User: How does this nanobody sit on its target, ferrous iron transport protein A from Ruminococcus flavefaciens?

Target: MNYHIPMCTLDEGQLGEVVGISLNGHIRSRLADLGLIQGCRVKCLQKSFGGDIAAYLICGAVIAVRKCDAARVSCRII

Starting nanobody: QVQLQESGGGLVQAGGSLRLSCAASERLSGLSAVGWFRQAPGREREFLAQISISTGLTYYAESVKDRTTISRDNAKNTVYLEMNNLNADDTGIYFCAARRPGYSASEPSYTYWGQGTQVTVSS

Folding the sequences together gives this model.
Amino acid sequence: MNYHIPMCTLDEGQLGEVVGISLNGHIRSRLADLGLIQGCRVKCLQKSFGGDIAAYLICGAVIAVRKCDAARVSCRII
Amino acid sequence: QVQLQESGGGLVQAGGSLRLSCAASERLSGLSAVGWFRQAPGREREFLAQISISTGLTYYAESVKDRTTISRDNAKNTVYLEMNNLNADDTGIYFCAARRPGYSASEPSYTYWGQGTQVTVSS
């Protein structure tokens, strides 16, 4: 069964593969420079209390991404 | 094995609203999340919304977040989807799905799915 979910909905410890990014402008470019591009694997490491920001493992680096930005990154769970 | 049963689908006028129910066969506290998806013919199943059971936090697809609400009633083991200002592109089969508390890439994601309920939006 084929479906995609926003990166922000990954549970702590869950791995996803990026299938699309609808972010624009500077934030898209900055995250892409850190390896957040289509086809990369991401792992949700820890979510803040309240869920407004989370740490993700992206290409070997730990990157904090806001919920609003992570919502614009589409994943399939792997 | 949790069973999910959707209800509340049917024919709706454009500009109108829908309210769908997803009844779970067990307490919601045994689940980590409940979500709603939809599928139009010939298209991939599209994520709409998720509620994380332990935290109560909600998540929405960007395309529908301004007109969609997911909520729950723990006493009834039921999760709801409300969507306003419907248009023809909202026509499709709406699925409830659930995740158990789990871990890592080898654990299941959305493993439990309802049968779906048809929503048809007329102009």
């Amino acid at each position: 069964m084929n479906y995609h979910i926003p990166m922000c909905t990954l549970d702590e410890g869950q791995l996803g593969e990026v299938v699309g990014i609808s972010l624009n402008g500077h934030i898209r470019s900055r995250l892409a420079d850190l390896g957040l591009i289509q086809g990369c694997r991401v792992k949700c490491l820890q979510k803040s209390f309240g869920g407004d920001i989370a740490a993700y493992l992206i290409c070997g680096a730990v990157i904090a991404v806001r919920k609003c930005d992570a919502a614009r990154v589409s994943c399939r769970i792997i | 094995q949790v069973q999910l049963q959707e209800s509340g689908g049917g024919l709706v006028q454009a500009g109108g609203s829908l309210r769908l129910s997803c009844a779970a066969s067990e307490r919601l506290s045994g689940l980590s999340a409940v979500g709603w998806f939809r599928q139009a013919p010939g298209r991939e199943r599209e994520f709409l919304a998720q509620i994380s059971i332990s935290t109560g936090l909600t998540y929405y697809a960007e395309s529908v977040k301004d007109r969609t609400t997911i909520s729950r009633d723990n006493a009834k083991n039921t999760v709801y989807l409300e969507m306003n200002n419907l248009n023809a592109d909202d026509t499709g089969i709406y699925f409830c799905a659930a995740r158990r508390p789990g871990y890592s890439a080898s654990e299941p994601s959305y493993t439990y799915w309802g049968q779906g309920t048809q929503v048809t939006v007329s102009s």

Advisor: Every structure and binding verdict here comes from calculation, with no experiment behind it. Residues are numbered sequentially along each chain, not by an antibody scheme.

The nanobody's framework residues F37, R45, F47 and W113 cover the target's N-terminal stretch at M1, Y3, I5 and P6. In CDR2, Q50 meets target T9, L57 rests against G50, the T58 backbone hydrogen-bonds to K67, and Y59 lies across C8, T9 and K67. In CDR3, R99 makes polar contacts with target T9, D11 and Q14, S109 leans on I77, and Y110 engages Y3. Framework E62 forms a salt bridge with target R72, which also has the binder's positive K65 nearby.

User: What does the mutation L57T do?

Advisor: It is predicted to impair binding. In CDR2, leucine rests against target G50, while the shorter threonine only grazes G50 and K67. Glycine offers no side chain to meet, so the binder probably needs some nonpolar reach to cover this loop. The starting design remains the current lead.

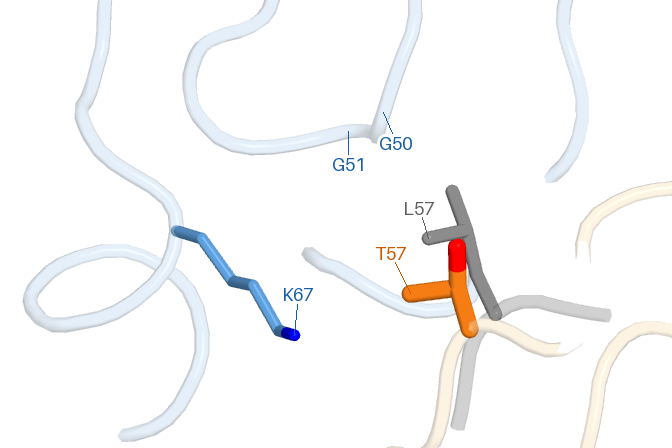
Position 57 in L57T is shown near target G50, G51 and K67, with the old side chain gray, the new one orange and target residues blue. The close-ups each come from a single predicted structure, whose polar contacts are dashed; the description keeps to bonds found in a majority of the models.

User: What about R99K together with E107S?

Advisor: The pair gives a predicted gain and becomes the current lead. Both mutations are in CDR3. K99 keeps arginine's salt bridge with target D11 and its hydrogen bonds to Q14 and the T9 backbone. E107 has no lasting contact, and S107 just brushes target I77 and I78. With contacts so similar, the cause is unclear, and neither mutation can take the credit alone.

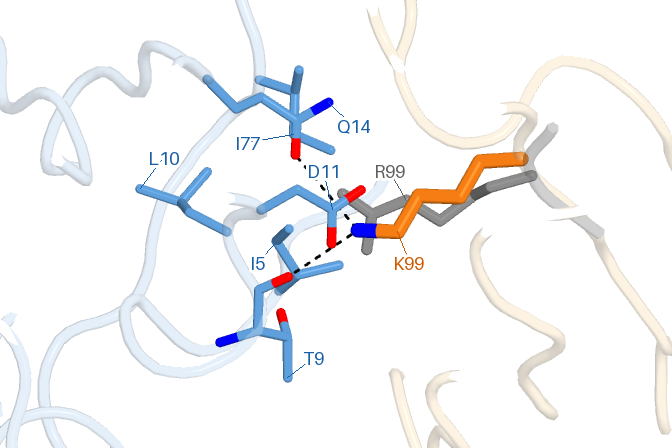
R99K is shown among target I5, T9, L10, D11, Q14 and I77.

User: How does S32Y fare?

Advisor: It is disfavored by the calculation. In the current lead, this CDR1 serine hydrogen-bonds to target D11. Tyrosine lies against D11 instead, and the binder's K99 loses its bond to Q14. A bulky ring seems a poor substitute for a small hydroxyl beside this carboxylate, so serine stays.

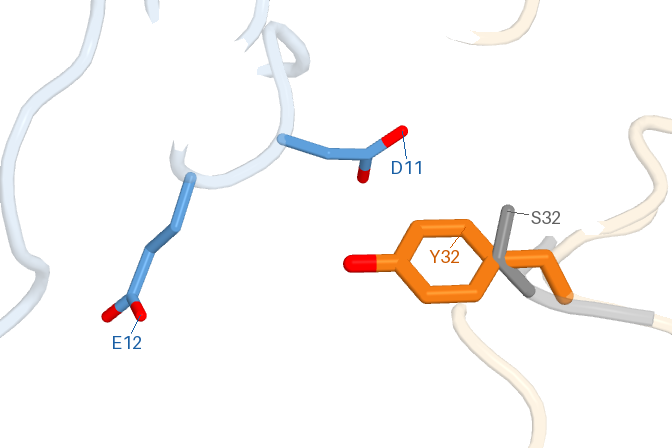
S32Y is shown beside target D11 and E12.

User: And Y59R, in CDR2?

Advisor: That brings a large predicted loss. In the current lead, Y59 covers target C8, T9 and K67 and also hydrogen-bonds to K47. With arginine, the complex cannot be modelled reliably, so its contacts are unknown. Replacing a flat ring with a positive charge near target lysines is a plausible cause.

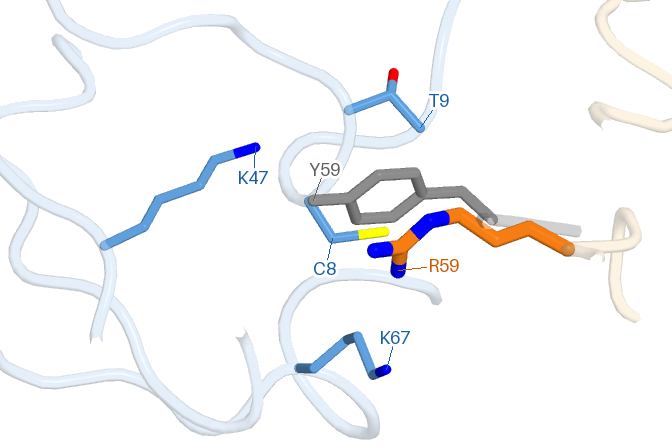
Y59R is shown with target C8, T9, K47 and K67.

User: What happens with S106G?

Advisor: It is predicted to improve binding and joins the current lead. S106, in CDR3, has no persistent contact, whereas G106 forms a main-chain hydrogen bond with the backbone of target I78. Glycine allows backbone angles that serine resists, which may let the loop approach. The predicted gain comes even though binder Y59 loses its bond to target K47, and binder K99 its bond to Q14.

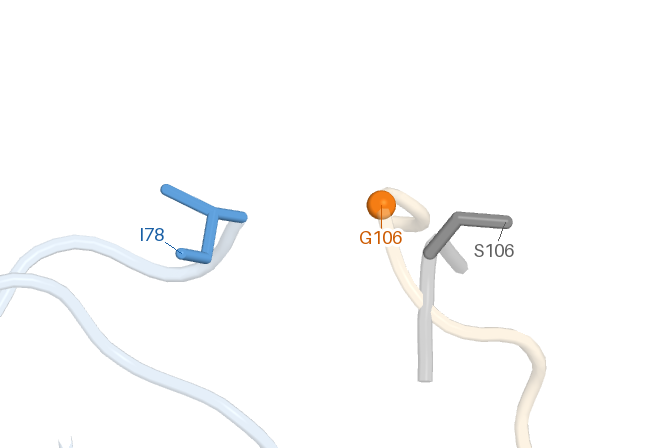
S106G is shown next to target I78.

User: What is the prediction for Y110S?

Advisor: The calculation strongly disfavors it. In CDR3, Y110 lies against target Y3 and hydrogen-bonds to it through the binder's backbone. The serine design yields no trustworthy placement. Serine could in principle make the same backbone bond, so the missing ring is the likelier problem.

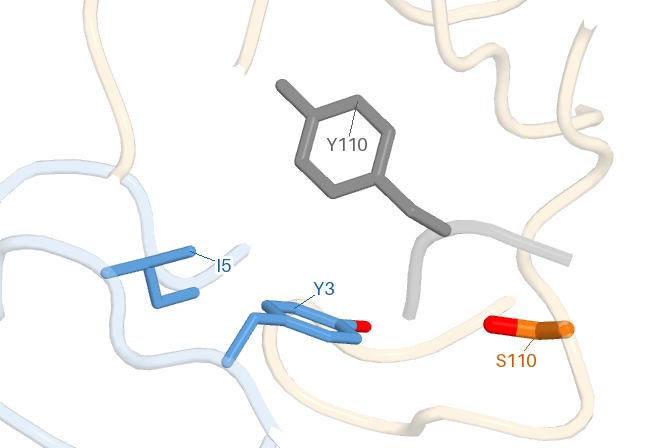
Y110S is overlaid on the earlier design's pose, near target Y3 and I5.

User: How about its neighbor, with S109G?

Advisor: This design is favored by the calculation and becomes the current lead. S109 leans on target I77 and has a backbone hydrogen bond to Y3, while G109 only skims Y3, Q14 and I77. Meanwhile, binder S107 gains a hydrogen bond to target Q14. Since position 109 itself touches less, the benefit may come from CDR3 settling differently.

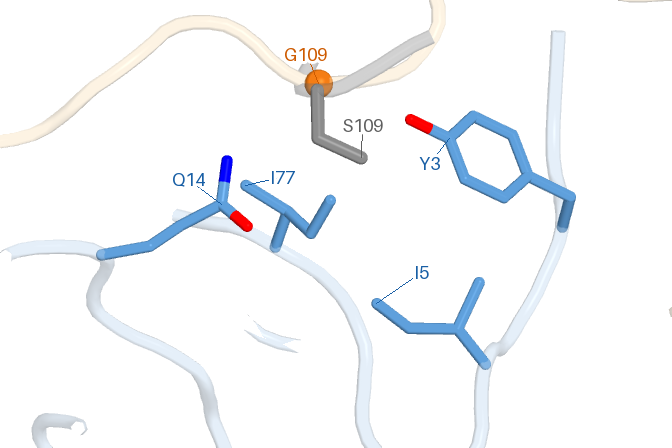
S109G is shown with target Y3, I5, Q14 and I77.

User: What do S107N and P108Q do together?

Advisor: Predicted binding is essentially unchanged, so the current lead stands. N107 trades serine's bond to target Q14 for hydrogen bonds to the backbones of L15 and I78, and it rests against L15. Q108 bonds to Q14 through its backbone, where proline has no regular contact. Framework E62 loses touch with target A71. New hydrogen bonds on a loop may only repay the cost of displacing water.

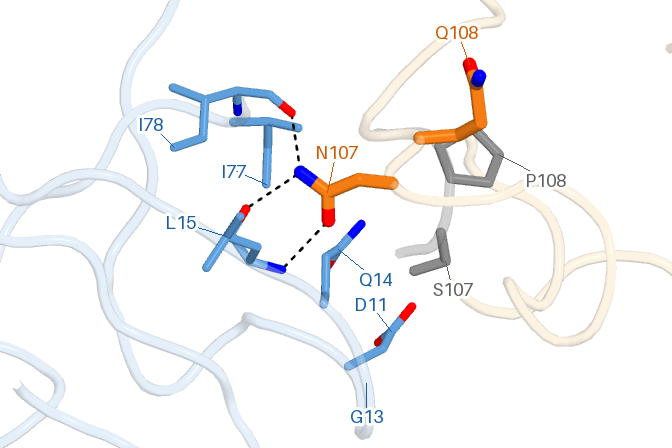
S107N and P108Q are shown with target D11, G13, Q14, L15, I77 and I78.

User: And Y59Q combined with Y110L?

Advisor: The predicted loss is large, and no dependable binding arrangement emerges. The design removes both the ring over target C8, T9 and K67 and the ring against Y3. Flexible glutamine and branched leucine lack those flat faces, but their separate effects cannot be told apart here.

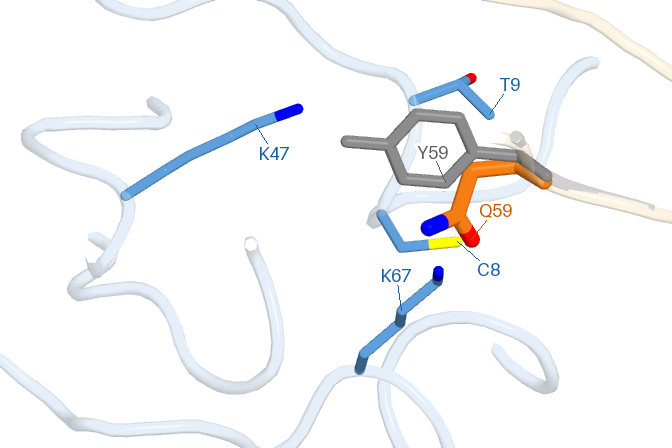
Y59Q is overlaid on the earlier design's pose, near target C8, T9, K47 and K67.

User: What about Y110V alone?

Advisor: It is predicted to impair binding severely. Tyrosine's fit against target Y3 gives way to a complex too uncertain to interpret. Valine is hydrophobic but short, which suggests that nonpolar character alone is not enough and that size or aromatic shape matters.

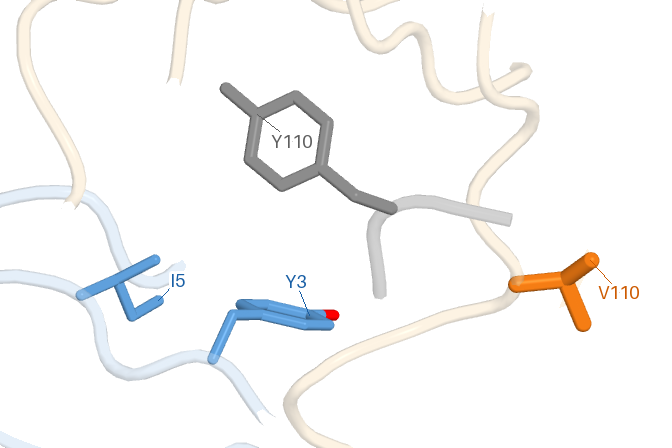
Y110V is overlaid on the earlier design's pose, near target Y3 and I5.

User: What does S107E, restoring the starting residue, do?

Advisor: The calculation is about neutral, and S107 stays. Glutamate gives up serine's hydrogen bond to target Q14 and finds no stable partner, while binder P108 comes to rest against target I78. The Q14 bond looks dispensable. This also hints that R99K mattered more in the earlier pair, although the loop has changed since then.

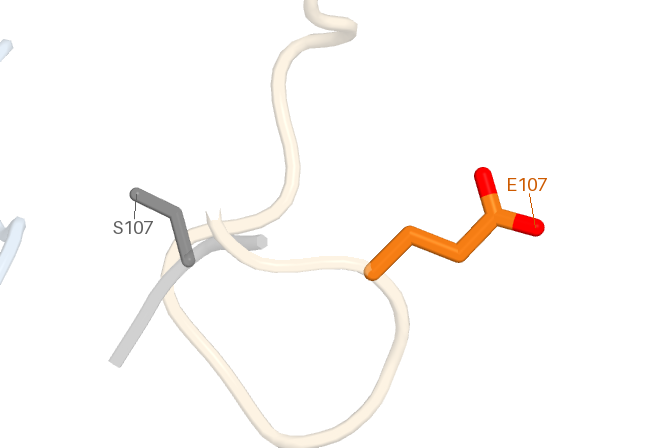
S107E is shown with the old binder overlaid on the new pose and no target residue near enough to draw.

User: How do L57Y and Y59M fare as a pair?

Advisor: They are heavily disfavored by the calculation. Y57 keeps leucine's contact with target G50 and adds a hydrogen bond to its backbone, and M59 still covers C8, T9 and K67. Elsewhere, binder F47 gains contact with target I5, while E62 leaves target A71 and S107 loses its bond to Q14. These shifts hardly explain so large a drop. Methionine may fit less snugly than a ring, but either mutation could be responsible.

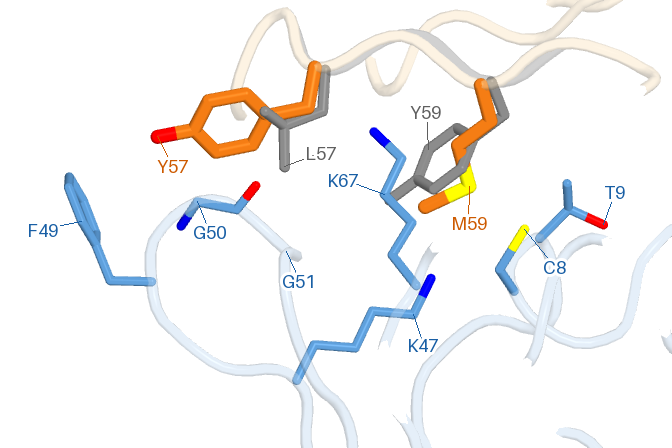
L57Y and Y59M are shown with target C8, T9, K47, F49, G50, G51 and K67.

User: What happens with K99F?

Advisor: A large loss is predicted, with no credible docked structure. K99 forms a salt bridge with target D11 and a hydrogen bond to the T9 backbone. Phenylalanine's side chain can do neither, and it would probably leave those polar groups without a partner.

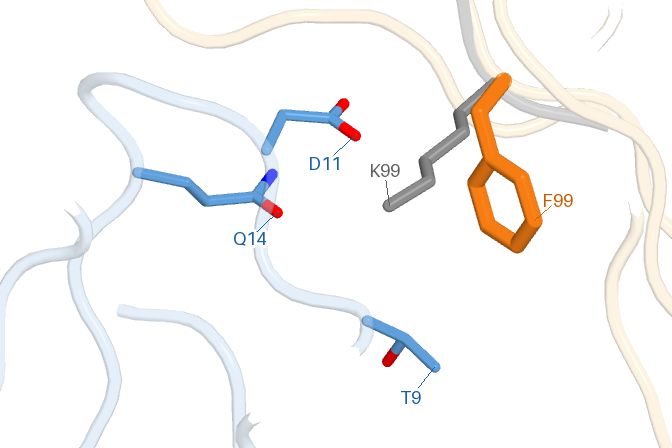
K99F is overlaid on the earlier design's pose, near target T9, D11 and Q14.

User: And Y59F with A105K?

Advisor: The combination is predicted to impair binding. F59 covers target C8, T9 and K67 as tyrosine does. In CDR3, A105 lightly touches target G13, whereas K105 makes no sustained contact. Binder K99 also settles against target D11. The contacts do not reveal whether the missing hydroxyl or the added lysine is the cost.

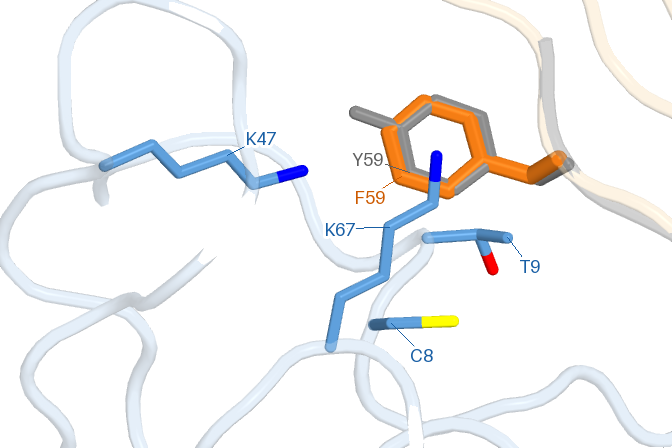
Y59F is shown with target C8, T9, K47 and K67.

User: What does S107R do?

Advisor: It leaves predicted binding about level, so the current lead is kept. Arginine drops serine's hydrogen bond to target Q14 and holds on to nothing else. Since either charge is tolerated, this side chain probably can point into solvent.

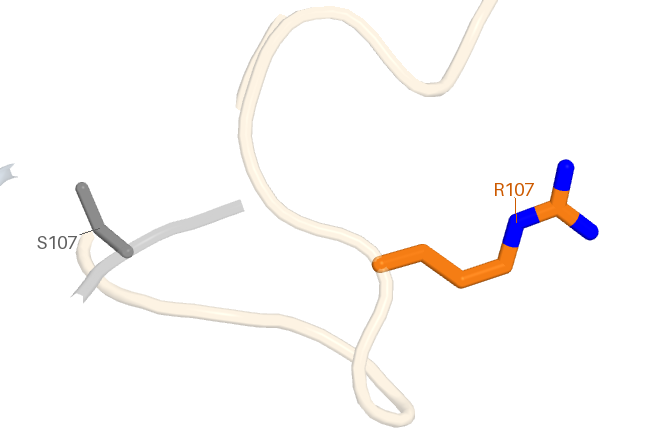
S107R is shown with the old binder overlaid on the new pose and no target residue within drawing range.

User: What about K99M with Y110R?

Advisor: The pair produces a steep predicted loss, and the binder's position becomes uncertain. Methionine has roughly lysine's length but lacks the charged tip that binds target D11 and the T9 backbone. Arginine replaces the ring that meets Y3. Either could suffice, as both positions are sensitive to single mutations.

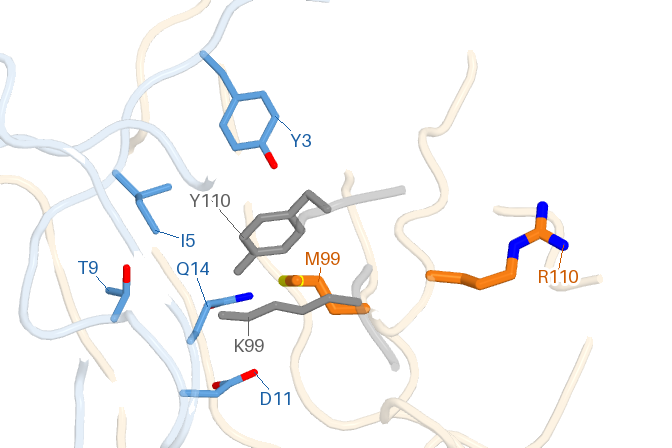
K99M and Y110R are overlaid on the earlier design's pose, near target Y3, I5, T9, D11 and Q14.

User: Which design comes out best overall?

Advisor: It is the one carrying R99K, S106G, E107S and S109G, all in CDR3. Its predicted binding is far better than the starting design's, and its interface is modelled with confidence.

Final nanobody: QVQLQESGGGLVQAGGSLRLSCAASERLSGLSAVGWFRQAPGREREFLAQISISTGLTYYAESVKDRTTISRDNAKNTVYLEMNNLNADDTGIYFCAAKRPGYSAGSPGYTYWGQGTQVTVSS

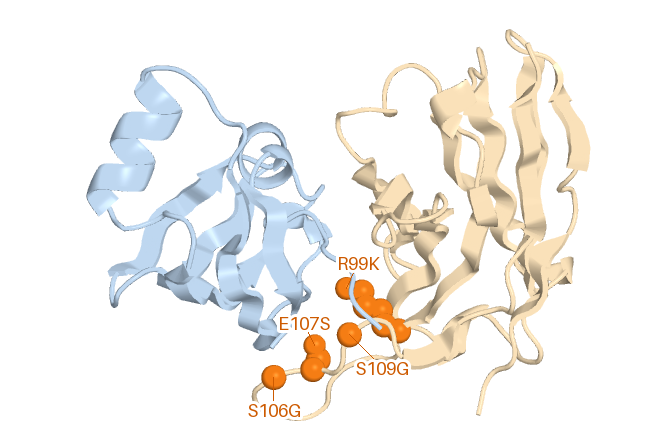
The whole final complex is shown with the target pale blue, the binder pale orange and the side chains that differ from the start as orange spheres.

User: What does this target want from a binder?

Advisor: The predictions favor tyrosine at binder position 110 against target Y3, tyrosine at 59 across C8, T9 and K67, and a positive side chain at 99 reaching D11 and the T9 backbone, with lysine in the best design. Every design that gives up one of these is disfavored, though some also carry a second mutation.

Around them, the calculation prefers leucine to threonine at 57, serine to tyrosine at 32, and glycine to serine at 106 and 109, perhaps for backbone freedom. Position 107 accepts varied polar or charged residues. The framework's cover over the target's N-terminus and the salt bridge from E62 to target R72 persist, but no mutation tests them.

The predictions argue against small or aliphatic residues at 110, arginine at 59, an uncharged residue at 99, and treating an extra hydrogen bond as a gain in itself.